# Substitutions in a minibinder against FliM

The target was the flagellar motor switch protein FliM from Caulobacter vibrioides.

Target sequence: MADELDDQAAMAQWASENPPGGGEGVNEFGDFSGGMGGWDDGGGDGASERILNQDEIDSLLGFDLSGDGSDDRTGIRAIINSALVSYERLPMLEIVFDRLVRLMTTSLRNFTSDNVEVSLDNISSIRFGDYLNSIPLPAILAVFRAEELDNYGLLTVDSNLIYSIVDVLLGGRRGTAAMRIEGRPYTTIERVLVQRMIEVVLHDLKSAFEPLHPVSFSLDRLETNPRFAAIARPANAAILVKLRIDMEDRGGRIELLLPYATLEPIRKMLLQQFMGEKFGRDNIWEGHLATELWTTQMEVRAVLDEQQVPLSRVLNMQVGDTLMLNATPDSLVELRAGAIPLTRGRMGRRNHSIAVRAEAPLTPAAKKAVQKLK

Starting binder sequence: SDEELEEIKQRVSELRDKIEQLKERLEEAGDPELLRKLEEEIWELLLEVWILWIELLKLEEGDPEELDKLAEELLELEEEIDKLFFEVQEMRHG

The predicted pose of the binder on its target:
């Protein structure tokens, strides 16, 4: 009892220190750097709308990084890294959630025996505290565990969906209850039905992640008070996924919140561009992949010459030594992307800079690589 | 209706048979891919139990004693399926 009163006071103080403010520019899917402007747009630490440097972040978080070098250093570094990660795009996660909505459409149709359609409204970044303050009540908040990631996520079901799913599952009530009276507690049966729907969704989430990385999602508990759903610190960044559930003339929303810290063990896989073999030839997956590749920058190197040189000569090289190249001032330079030769070109000057003008068509190897991108 | 109750009884009986067949397949399983496939089949059985429970809750007519017996049987099947689900997860992840 006393702990709950202390929690209310702490929540009120926390809310006053972390006003909602971010997310006006709910972006296209991949603007995590702009969405992570929760640090810039007032959703961050509450200090300002401008980009914070490292010293300002440390001051606002109250961390002392002055050389303890302990488990605290690892924990503090992980918190700082999760905030920095909050402005990275996670292209594979977009594909996972596109798969999720298709799986949920099928599973919820089977579960409800009704015409259900699930669509992805939005994927964005938000501060955890701002999210908890934003949840319209009443709602059901499911705390779930990502077993292989050893961390938690949150799944929120809005009141419209709660009433819709109960009406659909219990059948025969079509048109008999216009709206449920707000404010009454959910019955035991209503809570069980919503819990079962949540478990179906968590199973679909497991299936959606399977091609990327096997992750099991288990329901830890259901909450109706956001204060008891604190799975992360208020300043921690998280990915927020908004799903719309349509059932003829009813439905509602499910929101899935995954702290970046929860996703950290698979962050590298989520950043990968090349996952085609694992997801198969899904139209949505191929469209996402193609878009990411066409916007990706590639390093191009201009190679004058390559030589084999005795190792002793390399180890003894000093300032002032001369290495003769098998090239003349008129020699063409080879442009490469990694190991793939692109073309050959002539060196020159353009706009006060050294430049290479392509003098030959793309090599067969480069054309073959471009074909693979389509 | 009496037809709806008989349909539920039939599906409960079929579900019991599927569970018994799955127990036998699990005893023979050693292949990780087979264990993964069995886990999905166990999930489908659990979902069917939940759906049958919901259909039973919607019945307004029928012999109360018979409805209670079906509810008890569904509970027992859910417990059996939960045990199988836990066992498969232990075999895959232990």
């Amino acid at each position: 009892m006393a702990d709950e009163l202390d929690d209310q006071a702490a929540m009120a103080q926390w809310a006053s220190e972390n006003p909602p403010g971010g997310g006006e520019g709910v972006n296209e899917f991949g603007d995590f750097s702009g969405g992570m402007g929760g640090w810039d747009d007032g959703g961050g630490d509450g200090a300002s709308e401008r980009i914070l440097n490292q010293d300002e972040i440390d001051s606002l978080l109250g961390f002392d990084l002055s050389g303890d070098g302990s488990d605290d250093r690892t924990g503090i570094r992980a918190i700082i890294n999760s905030a920095l990660v909050s402005y990275e795009r996670l292209p594979m996660l977009e594909i996972v959630f596109d798969r999720l909505v298709r799986l949920m459409t099928t599973s919820l149709r089977n579960f409800t025996s009704d015409n259900v359609e699930v669509s992805l409204d939005n994927i964005s970044s938000i501060r955890f505290g701002d999210y908890l303050n934003s949840i319209p009540l009443p709602a059901i908040l499911a705390v779930f565990r990502a077993e292989e990631l050893d961390n938690y996520g949150l799944l929120t079901v809005d009141s419209n969906l709660i009433y819709s799913i109960v009406d659909v599952l219990l059948g025969g009530r079509r048109g008999t209850a216009a709206m449920r009276i707000e404010g009454r507690p959910y019955t035991t049966i209503e809570r069980v039905l919503v819990q079962r729907m949540i478990e179906v969704v968590l199973h679909d989430l497991k299936s959606a992640f399977e091609p990327l990385h096997p992750v099991s999602f288990s329901l830890d508990r259901l909450e109706t008070n956001p204060r008891f759903a604190a799975i992360a610190r208020p300043a921690n960044a998280a990915i927020l996924v908004k799903l719309r559930i349509d059932m003829e003339d009813r439905g509602g929303r499910i929101e899935l919140l995954l702290p970046y810290a929860t996703l950290e063990p698979i962050r590298k896989m989520l950043l990968q561009q090349f996952m085609g073999e694992k997801f198969g030839r899904d139209n949505i997956w191929e469209g996402h992949l193609a878009t990411e590749l066409w916007t990706t920058q590639m390093e191009v190197r201009a190679v004058l010459d390559e030589q084999q040189v005795p190792l002793s000569r390399v180890l003894n090289m000093q300032v002032g030594d001369t290495l003769m190249l098998n090239a003349t001032p008129d020699s063409l330079v080879e442009l490469r992307a990694g190991a793939i030769p692109l073309t050959r070109g002539r060196m020159g000057r353009r706009n006060h800079s050294i430049a290479v003008r392509a003098e030959a068509p793309l090599t067969p190897a480069a054309k073959k690589a471009v074909q693979k991108l389509k | 209706s009496d037809e709806e109750l008989e349909e539920i009884k039939q599906r409960v009986s079929e579900l019991r048979d599927k569970i018994e067949q799955l127990k036998e397949r699990l005893e023979e399983a050693g292949d990780p891919e087979l264990l993964r496939k069995l886990e999905e089949e166990i999930w489908e059985l659990l979902l069917e139990v939940w759906i049958l429970w919901i259909e039973l809750l919607k019945l307004e007519e029928g012999d109360p004693e018979e409805l209670d017996k079906l509810a008890e049987e569904l509970l027992e099947l859910e417990e059996e399926i939960d045990k199988l689900f836990f066992e498969v997860q232990e075999m895959r992840h232990g």

All structures and outcomes described here were predicted by computation, and none was tested in the laboratory.

## Design 1: W50Y

The substitution W50Y was strongly disfavored by the calculation relative to the starting binder, which served as the first baseline. Trp50, on the binder's second helix, had lain against Arg196 and Glu199 of a target helix, whereas with tyrosine there the binder could not be placed reliably on FliM. Tyrosine is aromatic but smaller, and its single ring presumably covered these long side chains less well than the indole did.

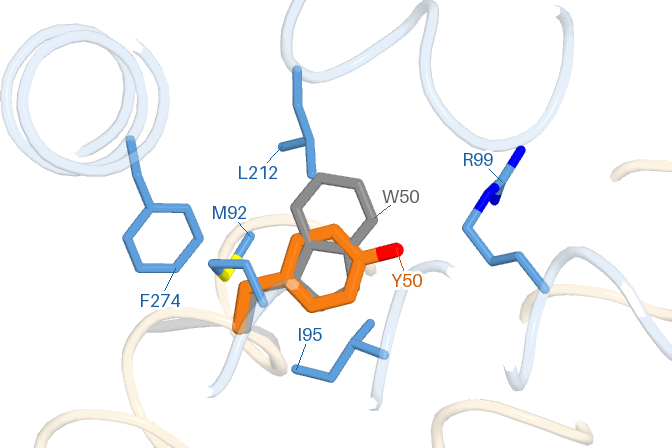
W50Y, with the old binder laid onto the new pose, showing the old side chain in gray, the new one in orange and target residues including Met92, Ile95 and Arg99 in blue. Throughout, dashed lines are the polar contacts of just the one model drawn; some don't hold up in repeat predictions, and the text doesn't count them.

## Design 2: I51S

Changing the next residue of helix 2, in I51S, gave a design that ranked far lower than the baseline. Ile51 had only grazed the target's Asn110 and Phe111, yet the serine variant had no well-defined binding mode. Such marginal contacts did not explain so large a loss, although serine's weak preference for helices may have contributed.

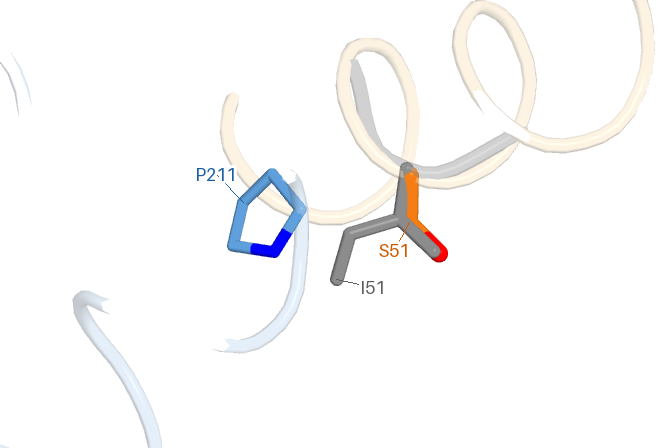
I51S and target Pro211, with the old binder superposed on the new pose.

## Design 3: I51R

With I51R, computed binding stayed about level, and the starting binder remained the baseline. Arg51 only brushed target Asn110, and the binder shifted on the target. Its Trp53 gained contacts with Asp6, Ala9 and Ala10 near the target's N-terminus, while its Ile54 lost contact with target Phe111. These changes may have offset one another, and a long, positively charged side chain was evidently tolerated at position 51.

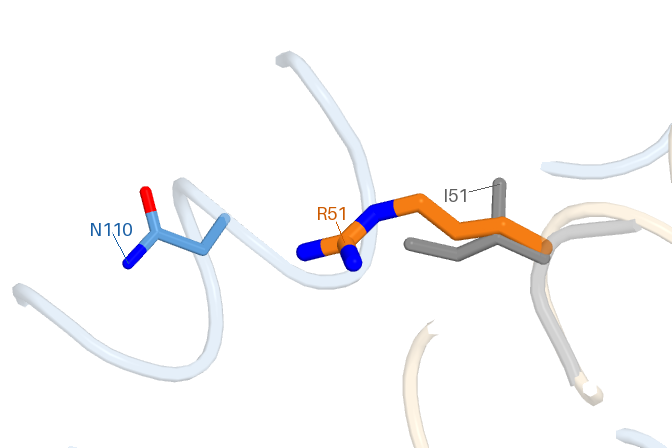
I51R and target Asn110, with the old binder laid onto the new pose.

## Design 4: I51K

The I51K design scored above the baseline. Where isoleucine had made only glancing contact, Lys51 rested against target Asn110 and hydrogen-bonded to both its side chain and its backbone. Elsewhere, binder Trp53 came to lie against target Arg196, and binder Ile54 parted from target Phe111.

The hydrogen bonds were a plausible source of the gain, since lysine carries a donor group on a flexible chain and the isoleucine side chain has none. Positive charge alone seemed insufficient, because arginine had formed no such bonds and brought no improvement. I51K was carried forward into the new baseline.

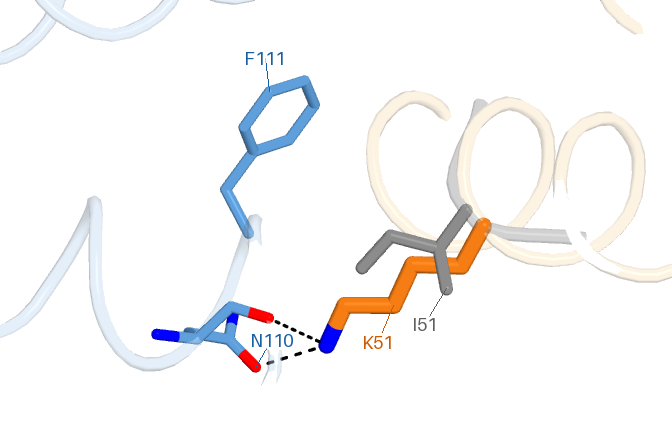
I51K beside target Asn110 and Phe111.

## Design 5: W50M

Computed binding went down sharply with W50M. The packing of binder Trp50 against target Arg196 and Glu199 gave way to an uncertain placement of the whole binder. Methionine is hydrophobic but narrow and flexible, so this result, together with that for tyrosine, suggested that the site needed a broad, rigid surface.

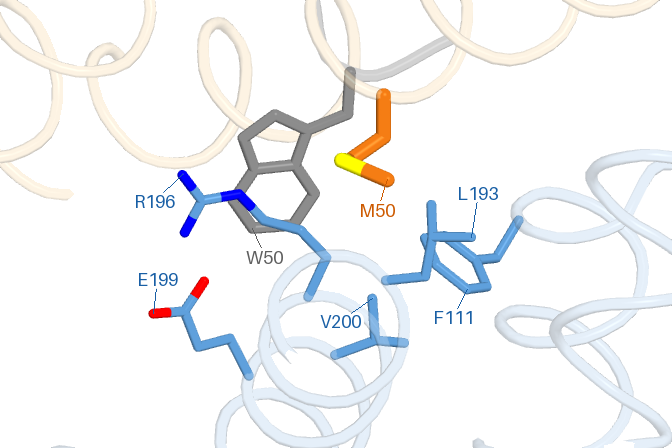
W50M among target Phe111, Leu193, Arg196, Glu199 and Val200.

## Design 6: E39Q, W50L and Q89E

The combination of E39Q and W50L on helix 2 with Q89E on helix 3 ranked far lower than the baseline. Beforehand, binder Glu39 had formed a salt bridge with target Lys206, which binder Gln89 had just reached, and Trp50 had covered target Arg196 and Glu199. No dependable pose was found afterwards. Neutralizing Glu39 and shrinking Trp50 could both have been costly. The outcome matched the earlier Trp50 replacements, but it could not be assigned to any one substitution.

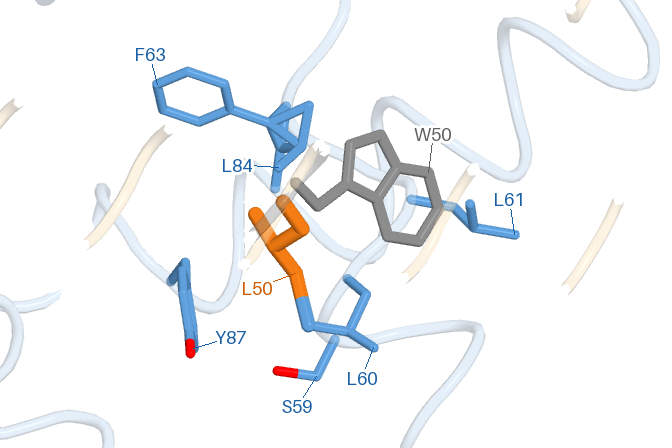
W50L with target residues including Leu60, Phe63 and Tyr87, the old binder overlaid on the new pose.

## Design 7: W50K, K58I and Q89D

The calculation heavily disfavored the design carrying W50K, K58I and Q89D. In the baseline, binder Lys58 had leaned on Leu170 in a target loop, and Trp50 and Gln89 had made the contacts described above; the variant lacked a credible docking position. A lysine at position 50 would remove the indole and bring a positive charge near target Arg196. That may have been enough, though the effects of the other two substitutions were not separated from it.

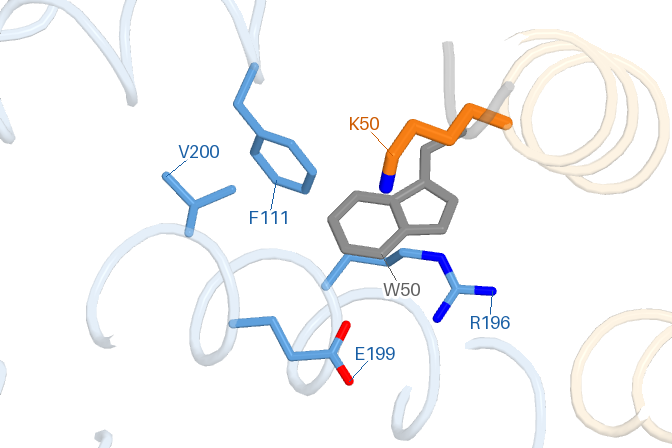
W50K with target Phe111, Arg196, Glu199 and Val200.

## Design 8: E78R

Reversing a charge on helix 3 through E78R produced a design that scored far below the baseline. Binder Glu78 had formed a salt bridge with target Arg196, and with arginine in its place the complex was no longer predicted with confidence. The likely reason was that attraction had become repulsion. Target Arg196 thus appeared to be held in two ways, by a tryptophan along its side chain and by a carboxylate at its charged tip.

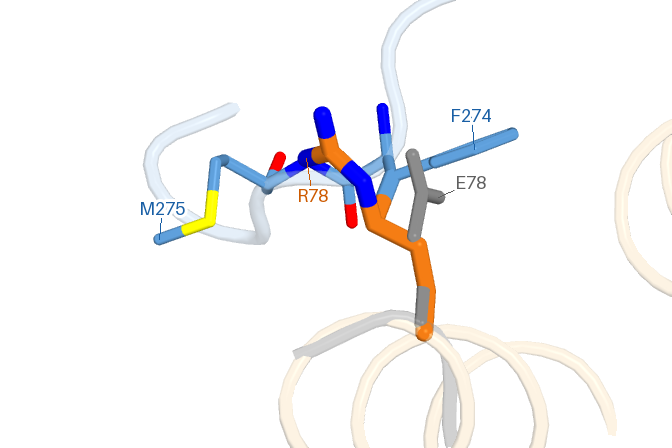
E78R with target Phe274 and Met275, the old binder superposed on the new pose.

## Design 9: F86Y, Q89E and H93R

Together, F86Y, Q89E and H93R, all toward the end of helix 3, were favored by the calculation. Position 86 had no persistent target contact as either phenylalanine or tyrosine. Gln89 had lightly touched target Lys206, and His93 target Glu148 and Ser216, but neither Glu89 nor Arg93 held a steady contact in this design. The new packing appeared on helix 2, where binder Leu57 met target Leu170 and Ile189.

Contacts at the substituted positions therefore did not explain the improvement, and no single change could be credited. All three joined I51K in the baseline.

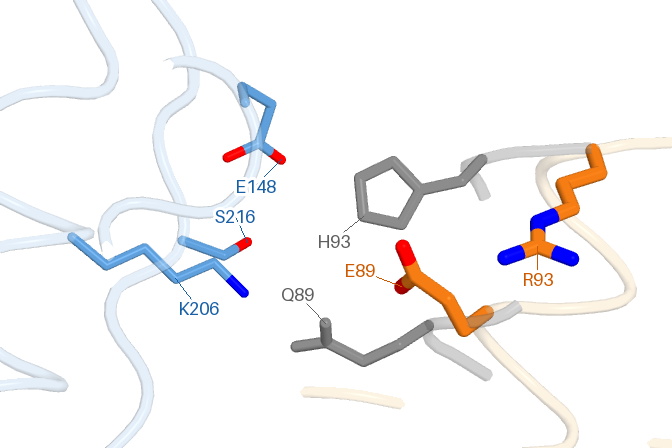
Q89E and H93R with target Glu148, Lys206 and Ser216.

## Design 10: Y86T

Y86T sent computed binding far down. Binder Tyr86 had no stable partner on the target, yet the threonine variant could not be docked with confidence, so direct contacts offered no explanation. One possibility was that an aromatic residue here, whether phenylalanine or tyrosine, supported the binder's own fold, while the small, β-branched threonine suited the helix poorly.

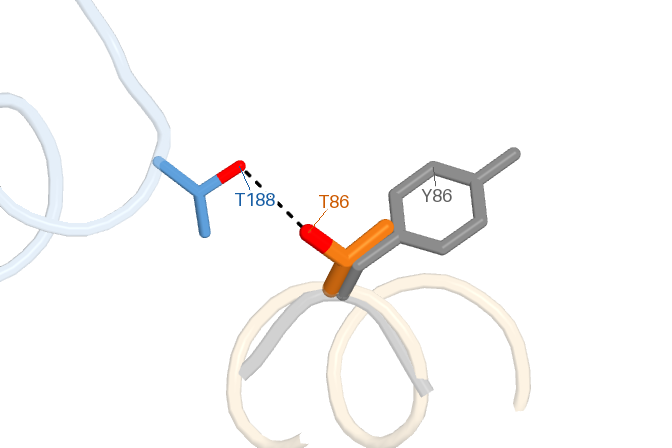
Y86T and target Thr188, with the old binder laid onto the new pose.

## Design 11: D82H

The design with D82H, on helix 3, ranked higher than the baseline. Asp82 had made no lasting contact with FliM, whereas His82 lay against target Glu199 and hydrogen-bonded to it. Replacing a carboxylate with a ring able to donate a hydrogen bond probably suited this acidic neighbor, and may also have eased repulsion.

The packing of helix 2 changed as well. Binder Trp43 gained contact with target Glu199, Trp50 with target Phe111, and Trp53 with target Ile189. Binder Lys51 stopped packing against target Asn110 but kept a hydrogen bond to it, and binder Leu57 lost touch with target Leu170. D82H was retained in the baseline.

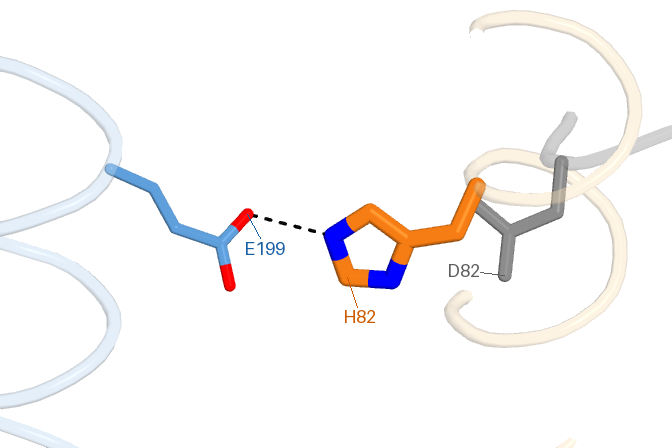
D82H beside target Glu199.

## Design 12: W43E

W43E scored far below the updated baseline. Trp43, on binder helix 2, had spanned target Glu199, Val200 and His203, and its replacement left the binder without a trustworthy pose. Glutamate offers little nonpolar surface to a valine or a histidine ring, and it would also put a negative charge near target Glu199. Either effect could have caused the loss.

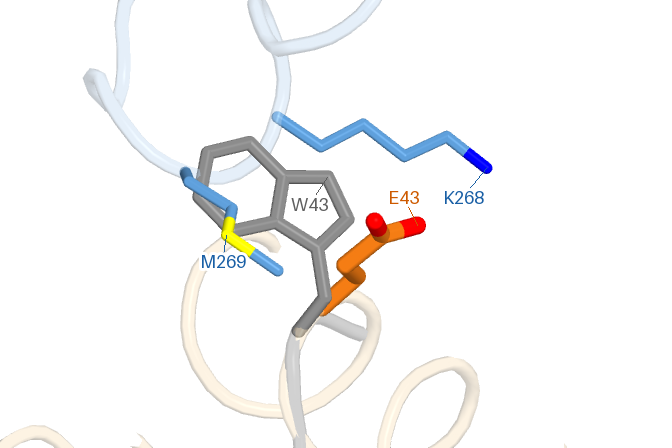
W43E with target Lys268 and Met269, the old binder overlaid on the new pose.

## Design 13: W50V and E78K

Pairing W50V with E78K was strongly disfavored. In the baseline, binder Trp50 had contacted target Phe111, Arg196 and Glu199, while binder Glu78 had bridged to Arg196 despite lying near the like-charged Glu199. The variant had no reliable binding mode. Both of these partners of target Arg196 were removed at once, so their shares in the loss were unknown, and any attraction between Lys78 and target Glu199 evidently failed to compensate.

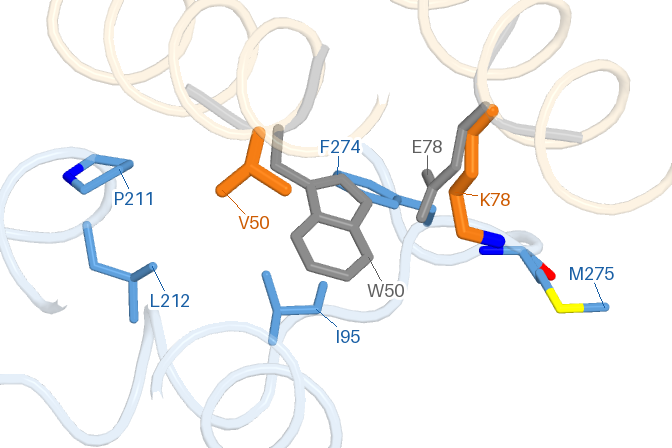
W50V and E78K with target residues including Ile95, Leu212 and Phe274, the old binder superposed on the new pose.

## Design 14: W50Q

With W50Q, the design ranked far lower than the baseline. The indole's contacts with target Phe111, Arg196 and Glu199 were replaced by no convincing arrangement of the two chains. Glutamine could in principle hydrogen-bond to the two charged residues, but its poor showing, like those of tyrosine and methionine, pointed to extensive packing as the main role of Trp50.

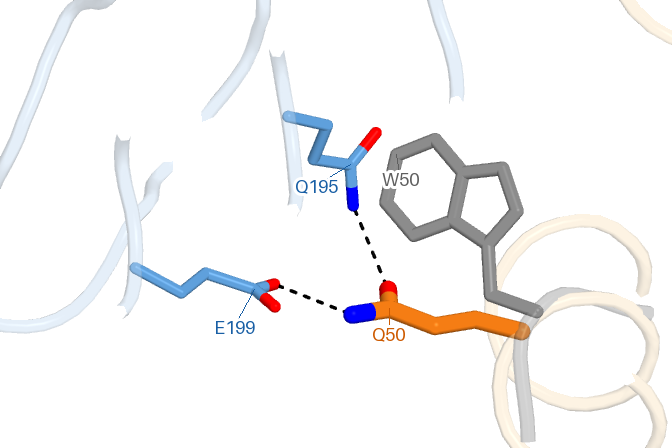
W50Q with target Gln195 and Glu199, the old binder laid onto the new pose.

## The highest-ranked design

Design 11 was the best overall. It carried I51K, D82H, F86Y, Q89E and H93R, ranked far higher than the starting binder and had a confidently predicted interface.

Final binder sequence: SDEELEEIKQRVSELRDKIEQLKERLEEAGDPELLRKLEEEIWELLLEVWKLWIELLKLEEGDPEELDKLAEELLELEEEIHKLFYEVEEMRRG

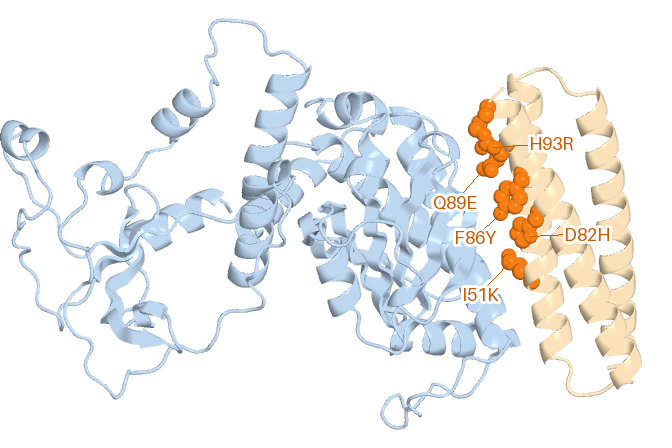
The whole final complex, with FliM in pale blue, the binder in pale orange and the side chains that differ from the start as orange spheres.

## What the predictions favored against FliM

The predictions favored large nonpolar side chains along binder helix 2. Trp43 covered target Glu199, Val200 and His203, and Trp50 covered target Phe111, Arg196 and Glu199. Every design lacking either tryptophan fared far worse, although only glutamate was tried at position 43. Binder Trp53, Ile54, Leu57 and Lys58 extended this face over target Leu169, Leu170, Ile189, Val192 and Leu193, but their individual importance was not tested.

Around that core, the calculation preferred polar residues matched to particular target partners: an acid at binder position 78 for Arg196, a lysine at 51 for Asn110 and a histidine at 82 for Glu199. In the final model, binder Glu39 and Glu89 also formed salt bridges with target Lys206, which lay close to the like-charged binder Arg92. Binder Arg93 rested against target Glu147, paired with Glu148 and hydrogen-bonded to Ser216. The contacts of Glu89 and Arg93 had not been steady when those residues were introduced, so their value was less certain.

The changes to avoid, according to the predictions, were replacing Trp50, placing an acid at 43 or a base at 78, and putting serine at 51 or threonine at 86, where sparse contact with the target did not make substitution safe. The favored binder kept its tryptophan-rich face and an aromatic residue at 86, and bordered that face with complementary charges and hydrogen-bond donors.